DDX46 is a probable ATP-dependent RNA helicase, and the target here was the helicase C-terminal domain of the zebrafish (Danio rerio) protein. The starting design was a minibinder of 85 residues.

Target sequence: DVEQHVIVIEEEKKFLKLLEILGHYQEKGSVIIFVDKQEHADGLLKDLMKASYPCMSLHGGIDQYDRDSIINDFKNGACRLLVATSVAARGLDVKQLILVVNYSCPNHYEDYVHRAGRTGRAGNKGYAYTFITEGQARYSGDILKALELSGSSVPAELEQLW

Starting binder sequence: GKLSEEEKEEILKELIISFLNVLERLLKEFLKSLKEIKEESEEEEEEGESEEEVEEKIKKLVKSFINIFGRSLKFFLKEAKEQLQ

This is the structural model for those sequences.
């Protein structure tokens, strides 16, 4: 059971909105934040660390030994905030994942479903937030489809963007 | 640019405070995870989670905390080097 939120937002306002969201959820469980590129993962890591949020990043530029270490450290709760690309997070299964944030808008329906499906497992409530900019209107239809098929409400701002 | 000694001191002070805040949050997460391991072992004691199995979980958590501490320290040292150049 996943409570899904979609926020139409300007790129430069995403970080402060992320911090607002994290303030509500960070002590409740582990959080994954999805970005689309390696450099965006490292950049967001830098911003979060400077804002005093311990976090790790996981992407294709991280070697396998470090990847395994980061995954283990995330799973055992030593650091509960992970910034990742979709490919790098493939197969990651965490019991207490409370929140998924699509900081970068998913490109299509299947990507959205794979990301959002990482939370709300085993009868636990989960939450997913997705950021989409007006310049990303081309992706709004797939997100709309995902919300409708899951029975979630569709924000008027997303419909207007479509 | 041109950084005065006062500006360099302020940058360093802010980085140290941020690092200490990160450490505080990491310690809180570590203690929370340690408590969860203890609570889970009490629920499964009859089913054979031995003192050795709990000790191994704790050792893994401690190693992970050291890893995260090291990654965080390296991050802030790199930031200090870059901003004070």
């Amino acid at each position: 059971d996943v409570e899904q939120h979609v926020i139409v937002i300007e790129e430069e306002k995403k970080f402060l909105k992320l911090l607002e969201i994290l303030g509500h959820y960070q002590e409740k469980g582990s959080v994954i934040i999805f970005v689309d590129k390696q450099e965006h993962a490292d950049g967001l890591l830098k911003d979060l660390m400077k804002a005093s949020y311990p976090c790790m990043s996981l992407h294709g530029g991280i070697d396998q030994y470090d990847r395994d270490s980061i995954i283990n450290d995330f799973k055992n709760g030593a650091c509960r905030l992970l910034v990742a690309t979709s490919v790098a997070a493939r197969g990651l299964d965490v019991k207490q994942l409370i929140l998924v944030v699509n900081y970068s808008c998913p490109n299509h329906y299947e990507d959205y479903v794979h990301r959002a499906g990482r939370t709300g497992r085993a009868g636990n409530k989960g939450y997913a937030y997705t950021f989409i900019t007006e310049g990303q209107a081309r992706y709004s239809g797939d997100i709309l489809k995902a919300l409708e098929l899951s029975g979630s409400s569709v924000p008027a701002e997303l419909e207007q963007l479509w | 640019g041109k950084l005065s000694e006062e500006e360099k001191e302020e940058i360093l002070k802010e980085l140290i405070i941020s690092f200490l805040n990160v450490l505080e949050r990491l310690l809180k997460e570590f203690l929370k995870s340690l408590k969860e391991i203890k609570e889970e072992s009490e629920e499964e004691e009859e089913e054979g989670e031995s003192e050795e199995e709990v000790e191994e979980k704790i050792k893994k958590l401690v190693k992970s905390f050291i890893n995260i501490f090291g990654r965080s320290l390296k991050f802030f040292l790199k930031e200090a080097k870059e901003q004070l150049q």

The site combined helix, strand and loop. The binder's first helix crossed the target's S52–P54 loop and reached E27, G77 and R80. Its second helix ran from the target's N76 and D73, past M56, to K46, M49 and K50. All structures and binding effects described below were computed, not measured. At each step, swaps were made in the binder and compared with the reference, the best design up to that point.

## Step 1: R71W

Against the starting design, the R71W variant tied on predicted affinity. In the binder's second helix, R71 had formed a hydrogen bond with the target's S69 and a salt bridge with D73. Tryptophan packed on the target's L45 and M49 instead, and this nonpolar contact may have offset the lost polar ones. The swap was not kept.

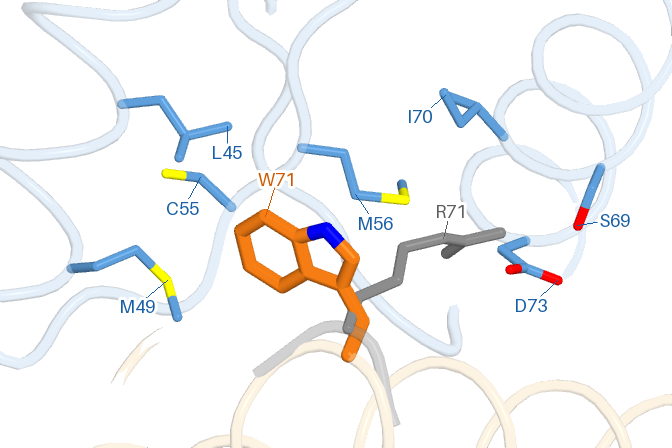
R71W near the target's L45, M49, S69 and D73, with the old side chain in gray, the new one in orange and target residues in blue. Here and below, any dashes link polar atoms that lie close in one sampled model; the text follows the consensus of the predictions, so the two can differ.

## Step 2: R25G

With R25G, the binder was predicted to bind the target much as before. From the first helix, R25 had hydrogen-bonded to the backbone of the target's S52 and rested on S52, Y53 and P54. Glycine only grazed P54, so those contacts apparently brought little net benefit. The reference was unchanged.

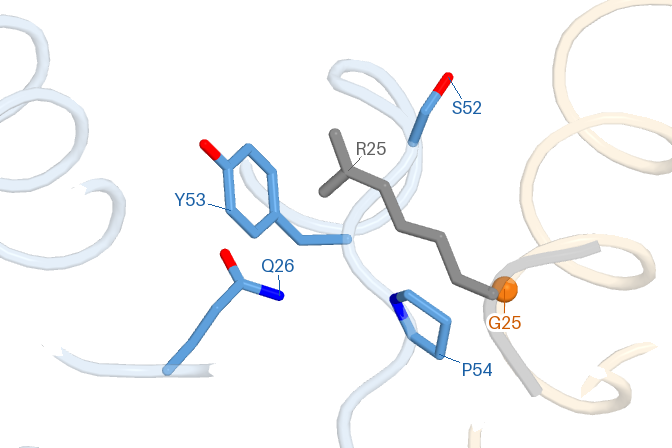
R25G beside the target's S52, Y53 and P54.

## Step 3: N21I, L27I and K60S

The computed effect of N21I, L27I and K60S on binding was favorable. In the first helix, I21 packed on the target's S52, which asparagine had only brushed, while binder position 27 still had no lasting contact. In the second helix, S60 lay lightly against the target's N72 and N76. The binder's S33 gained packing on G77 and its S64 a hydrogen bond to N72, although its R25 stopped packing on S52 and Y53. Better nonpolar cover of the loop may have helped, but no swap was tested alone. This variant became the reference.

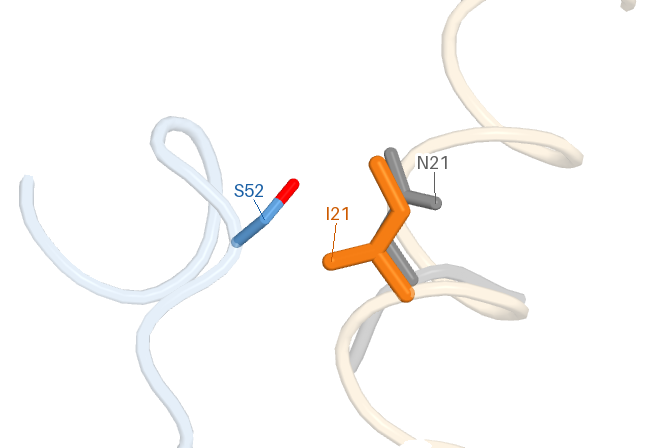
N21I next to the target's S52.

## Step 4: R25Y and F76L

The binder bearing R25Y and F76L was predicted to hold the target far less well than the reference. Previously, R25 had bonded to the target's S52 backbone and packed on P54, while F76 had packed on M49. The variant could not be placed reliably on the target, so its contacts offered no explanation. A bulky ring beside the loop or a smaller side chain at M49 might have been responsible. Both swaps were dropped.

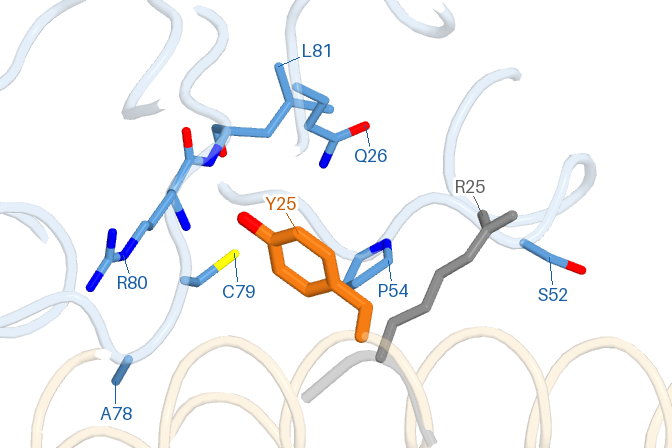
R25Y near the target's S52 and P54, with the variant laid onto the earlier design's pose.

## Step 5: R25M and E36D

R25M and E36D likely made the binder looser than the reference. Methionine still packed on the target's P54 but could not supply the hydrogen bond to S52. The shorter D36, in the first helix, kept the salt bridge with the target's R80. The binder's S33 lost its packing on G77, and its E79 gained packing on K46. Since glycine at position 25 had been tolerated, the missing hydrogen bond was an incomplete explanation at best. Neither swap was retained.

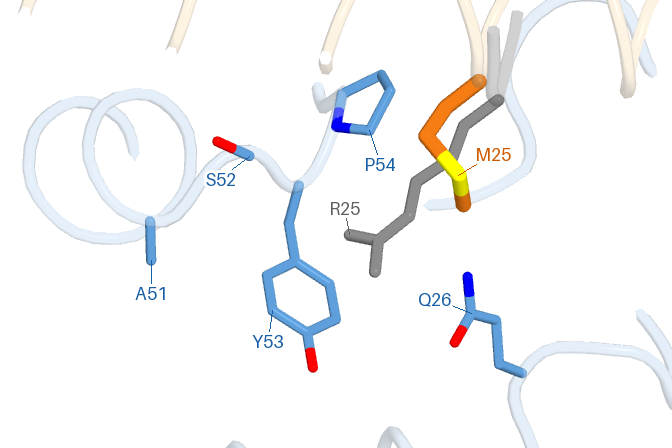
R25M alongside the target's S52, Y53 and P54.

## Step 6: I17T and R25K

This step examined I17T and R25K, which together enhanced predicted binding. Binder position 17, in the first helix, had no persistent target contact in either form. Lysine, another long cationic donor, reproduced arginine's hydrogen bond to the target's S52 backbone and its packing on P54. The contacts therefore did not explain the gain. Both swaps were carried forward.

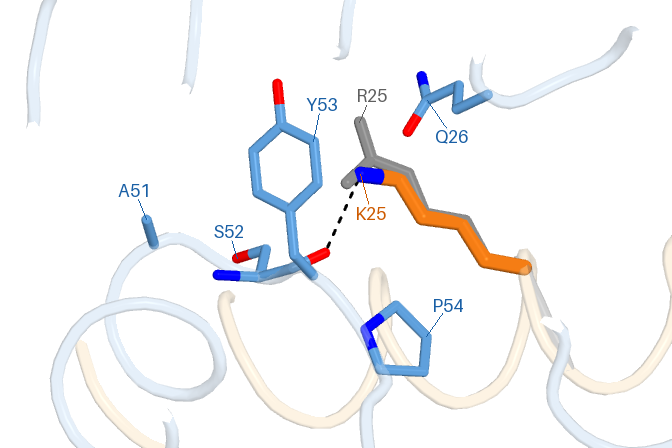
R25K alongside the target's S52, Y53 and P54.

## Step 7: F65D and F75Y

Against the reference, the variant with F65D and F75Y lost on predicted affinity. Both lay in the second helix, where position 65 only skimmed the target's A78 before and after. F75 had packed on the target's K46, M49 and K50; tyrosine added a hydrogen bond to the K46 backbone but gave up K50. The binder's R71 also gained packing on I70. The cost may have come from that trade at position 75, or from a charge replacing a ring that could support the binder's fold. The reference stood.

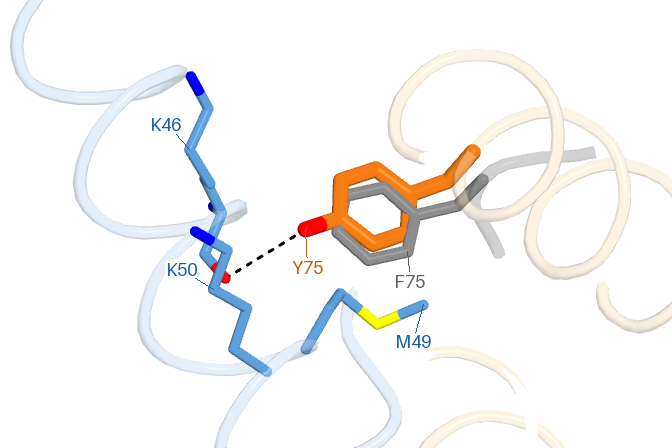
F75Y among the target's K46, M49 and K50.

## Step 8: I68V

I68V made the binder bind the target better in the prediction. In the second helix, isoleucine had packed on the target's M56 and C79, whereas valine packed on D73, A78 and C79. Nearby, the binder gained hydrogen bonds from S60 to the target's N76 and from N67 to D73, and its R71 packed on I70. Removing one carbon plausibly let the helix settle into a position that suited its polar neighbors. This variant became the reference.

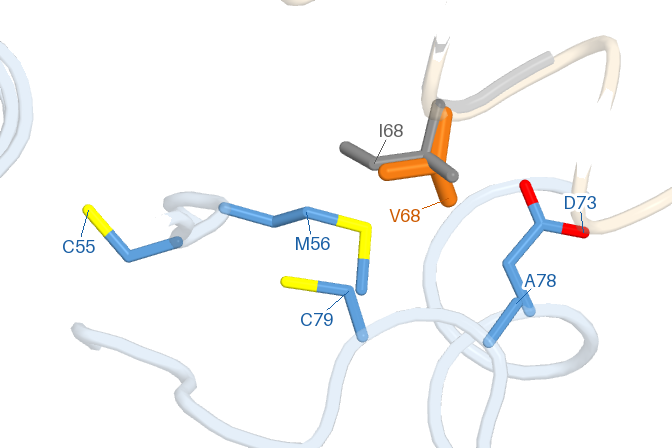
I68V with the target's M56, D73, A78 and C79.

## Step 9: G1S and K32Q

The computed effect of G1S and K32Q on binding was essentially nil. The binder's first residue had no stable contact either way. K32, in the first helix, had bonded to the target's E27 backbone and packed on R80, placing two positive charges close together. Glutamine made only slight contact with R80, so relief of repulsion may have balanced the lost interactions. The swaps were not kept.

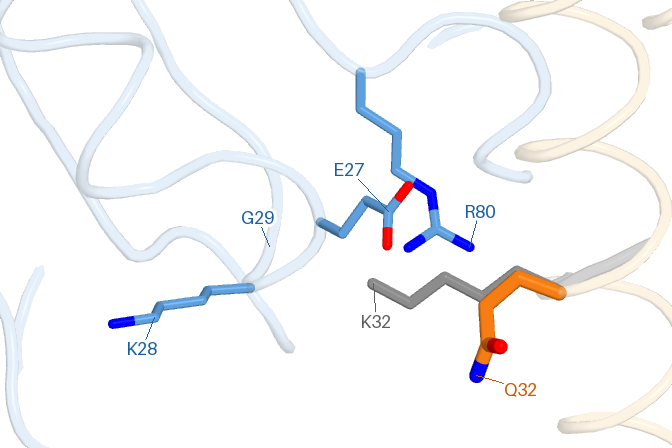
K32Q near the target's E27 and R80.

## Step 10: G1S, S4N and K28I

The binder bearing G1S, S4N and K28I was expected to hold the target about as well as the reference. Positions 1 and 4 in its opening loop and 28 in its first helix made no regular target contact before or after. The binder's K32 lost its contacts with E27 and R80, and its S33 the bond to the G77 backbone, which suggested that these were dispensable. The reference remained.

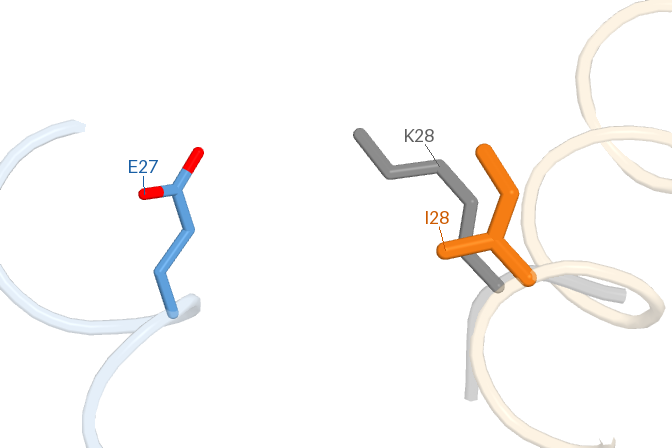
K28I and the target's E27.

## Step 11: E53K

E53K likely left the binder neither tighter nor looser. Neither side chain engaged the target from this part of the second helix, which probably explained why reversing the charge mattered so little. The swap was not adopted.

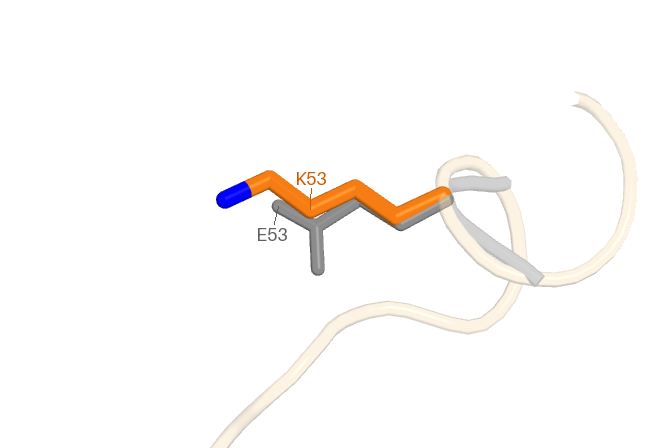
E53K, with no target residue close enough to be drawn.

## Step 12: K32R, E36A and F65R

Here K32R, E36A and F65R were examined, and predicted binding was diminished. R32 formed a salt bridge with the target's E27 but remained near the like-charged R80, while A36 abandoned the salt bridge with R80. R65 bonded to the target's N76 and packed on A78. The binder's S33 lost its hydrogen bonds to G77 and R80, and its S60 backbone the bond to N76. Leaving R80 beside a positive charge without its acidic partner may have outweighed the new contacts. All three swaps were discarded.

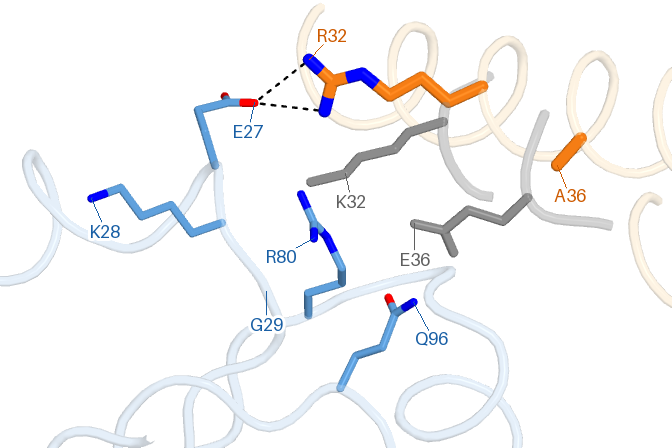
K32R and E36A around the target's E27 and R80.

## Step 13: K28P, F75Q and E79D

The variant with K28P, F75Q and E79D lost heavily to the reference on predicted affinity. Of the three target residues that F75 had covered, glutamine retained only M49. D79 still packed on the target's K46 but lost its salt bridge, and the binder's F76 left M49. New contacts from the binder's S18 to K50 and S52, and from its V22 to M49, did not compensate. P28 made no sustained contact, but proline could have distorted the first helix, so the loss could not be assigned to the weakened packing alone. The reference was kept.

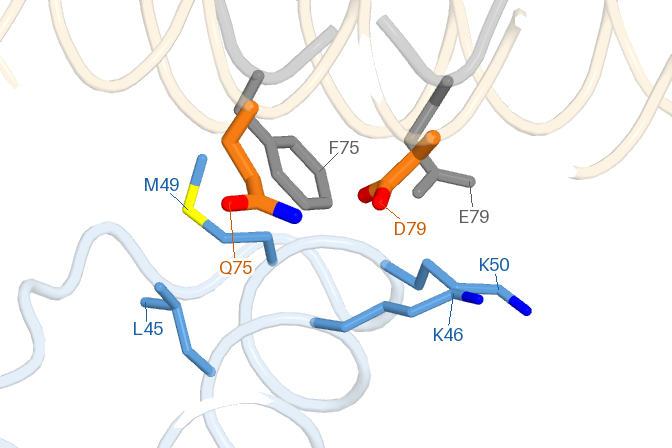
F75Q and E79D facing the target's K46, M49 and K50.

## Step 14: S64F

S64F made the binder bind far worse in the prediction. From the second helix, serine had hydrogen-bonded to the target's D73 and N76. Phenylalanine packed on N72, D73 and N76 but could form neither bond. The binder's K32 and S33 also lost contacts, though the same losses had been harmless in step 10. The likelier cause was a large nonpolar ring crowding a polar patch and leaving its groups unpaired. The swap was rejected.

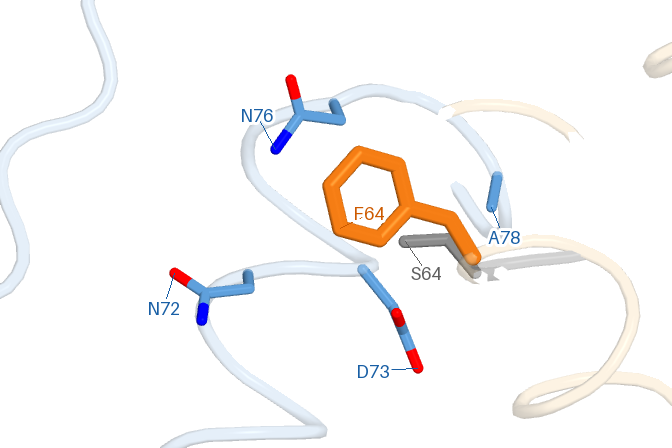
S64F against the target's N72, D73 and N76.

## Step 15: V22F, L26S and E36K

The computed effect of V22F, L26S and E36K, all in the first helix, was strongly unfavorable. V22 had packed on the target's S52 and P54, and phenylalanine extended this to M49 and Y53. S26 largely lost leucine's packing on P54, and K36 merely brushed the target's Q96 instead of pairing with R80. The binder's S18 gained a bond to S52, but its K32 lost E27 and R80, and its S60 backbone lost N76. Crowding at the loop, poorer cover of P54 and the charge reversal could each have contributed. None of the swaps was kept.

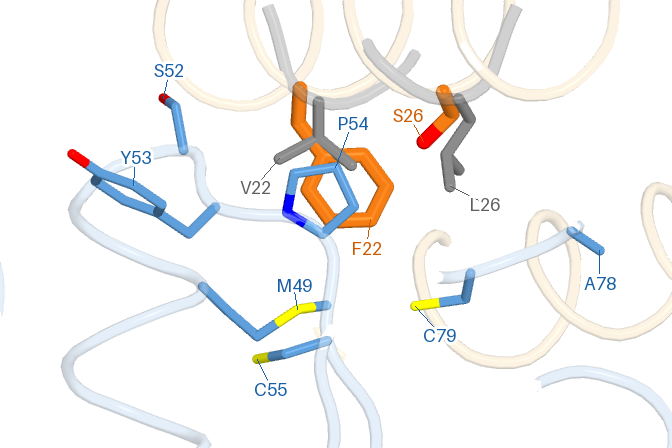
V22F and L26S around the target's M49, S52, Y53 and P54.

## Step 16: K32E and S33G

The binder bearing K32E and S33G was predicted to hold the target about as well as the reference. Neither new residue kept a consistent contact, so K32's interactions with the target's E27 and R80 disappeared, as did S33's hydrogen bonds to N76, G77 and R80. The binder's L61 left N76, while its E79 gained a salt bridge with K50. That bridge and the removal of a positive charge near R80 may have made up the difference. The reference did not change.

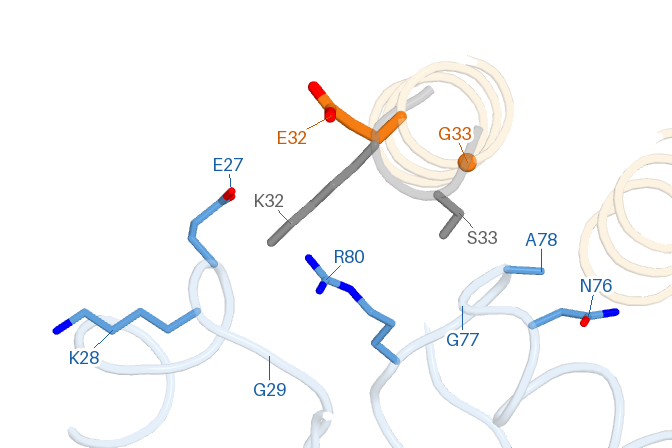
S33G and K32E near the target's E27, N76, G77 and R80.

## Step 17: E36D and S64D

E36D and S64D likely made the binder much looser than the reference. This time D36 did not maintain the salt bridge with the target's R80. D64 hydrogen-bonded to N72 and N76 but placed its negative charge beside the target's D73, formerly serine's partner. The binder's K32 and S33 again shed contacts. Repulsion at D73 was a plausible cause, although E36D was not separated from it. Both swaps were dropped.

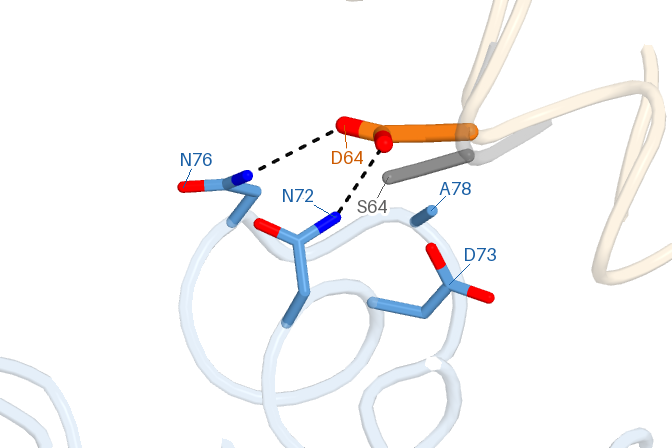
S64D beside the target's N72, D73 and N76.

## The resulting design

The best design was the reference established in step 8, carrying I17T, N21I, R25K, L27I, K60S and I68V. It was predicted to bind far better than the starting design, and its interface was modelled with confidence.

Final binder sequence: GKLSEEEKEEILKELITSFLIVLEKLIKEFLKSLKEIKEESEEEEEEGESEEEVEEKIKSLVKSFINVFGRSLKFFLKEAKEQLQ

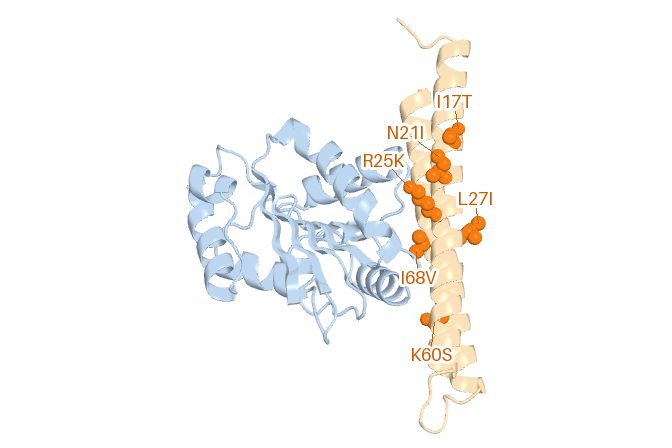
The whole final complex, with the target in pale blue, the binder in pale orange and side chains that differ from the start as orange spheres.

## What the target asked of a binder

The clearest predicted preferences, each isolated by a single swap, lay in the binder's second helix. Position 64 favored a small, neutral hydrogen-bonding side chain facing the target's D73 and N76, and position 68 favored valine over isoleucine against A78 and C79. The binder's S60, N67 and R71 completed this polar network, although tryptophan could replace R71.

The remaining preferences came from combined swaps and were less certain. The predictions favored aliphatic residues at binder positions 21, 22 and 26 over the target's S52–P54 loop, with lysine at 25. They also favored phenylalanines at 75 and 76 around the target's M49, and glutamates at 79 and 36 reaching K46 and R80. Every variant that altered E36 or F65 fared worse, though neither was changed alone. Binder positions 1, 4, 32, 33 and 53 tolerated substitution.

Above all, the predictions argued against a bulky ring at binder position 64. More tentatively, they disfavored an acid there, aromatic residues at 22 or 25, polar replacements at 26 or 75, proline within the first helix, and leaving the target's R80 without an acidic partner.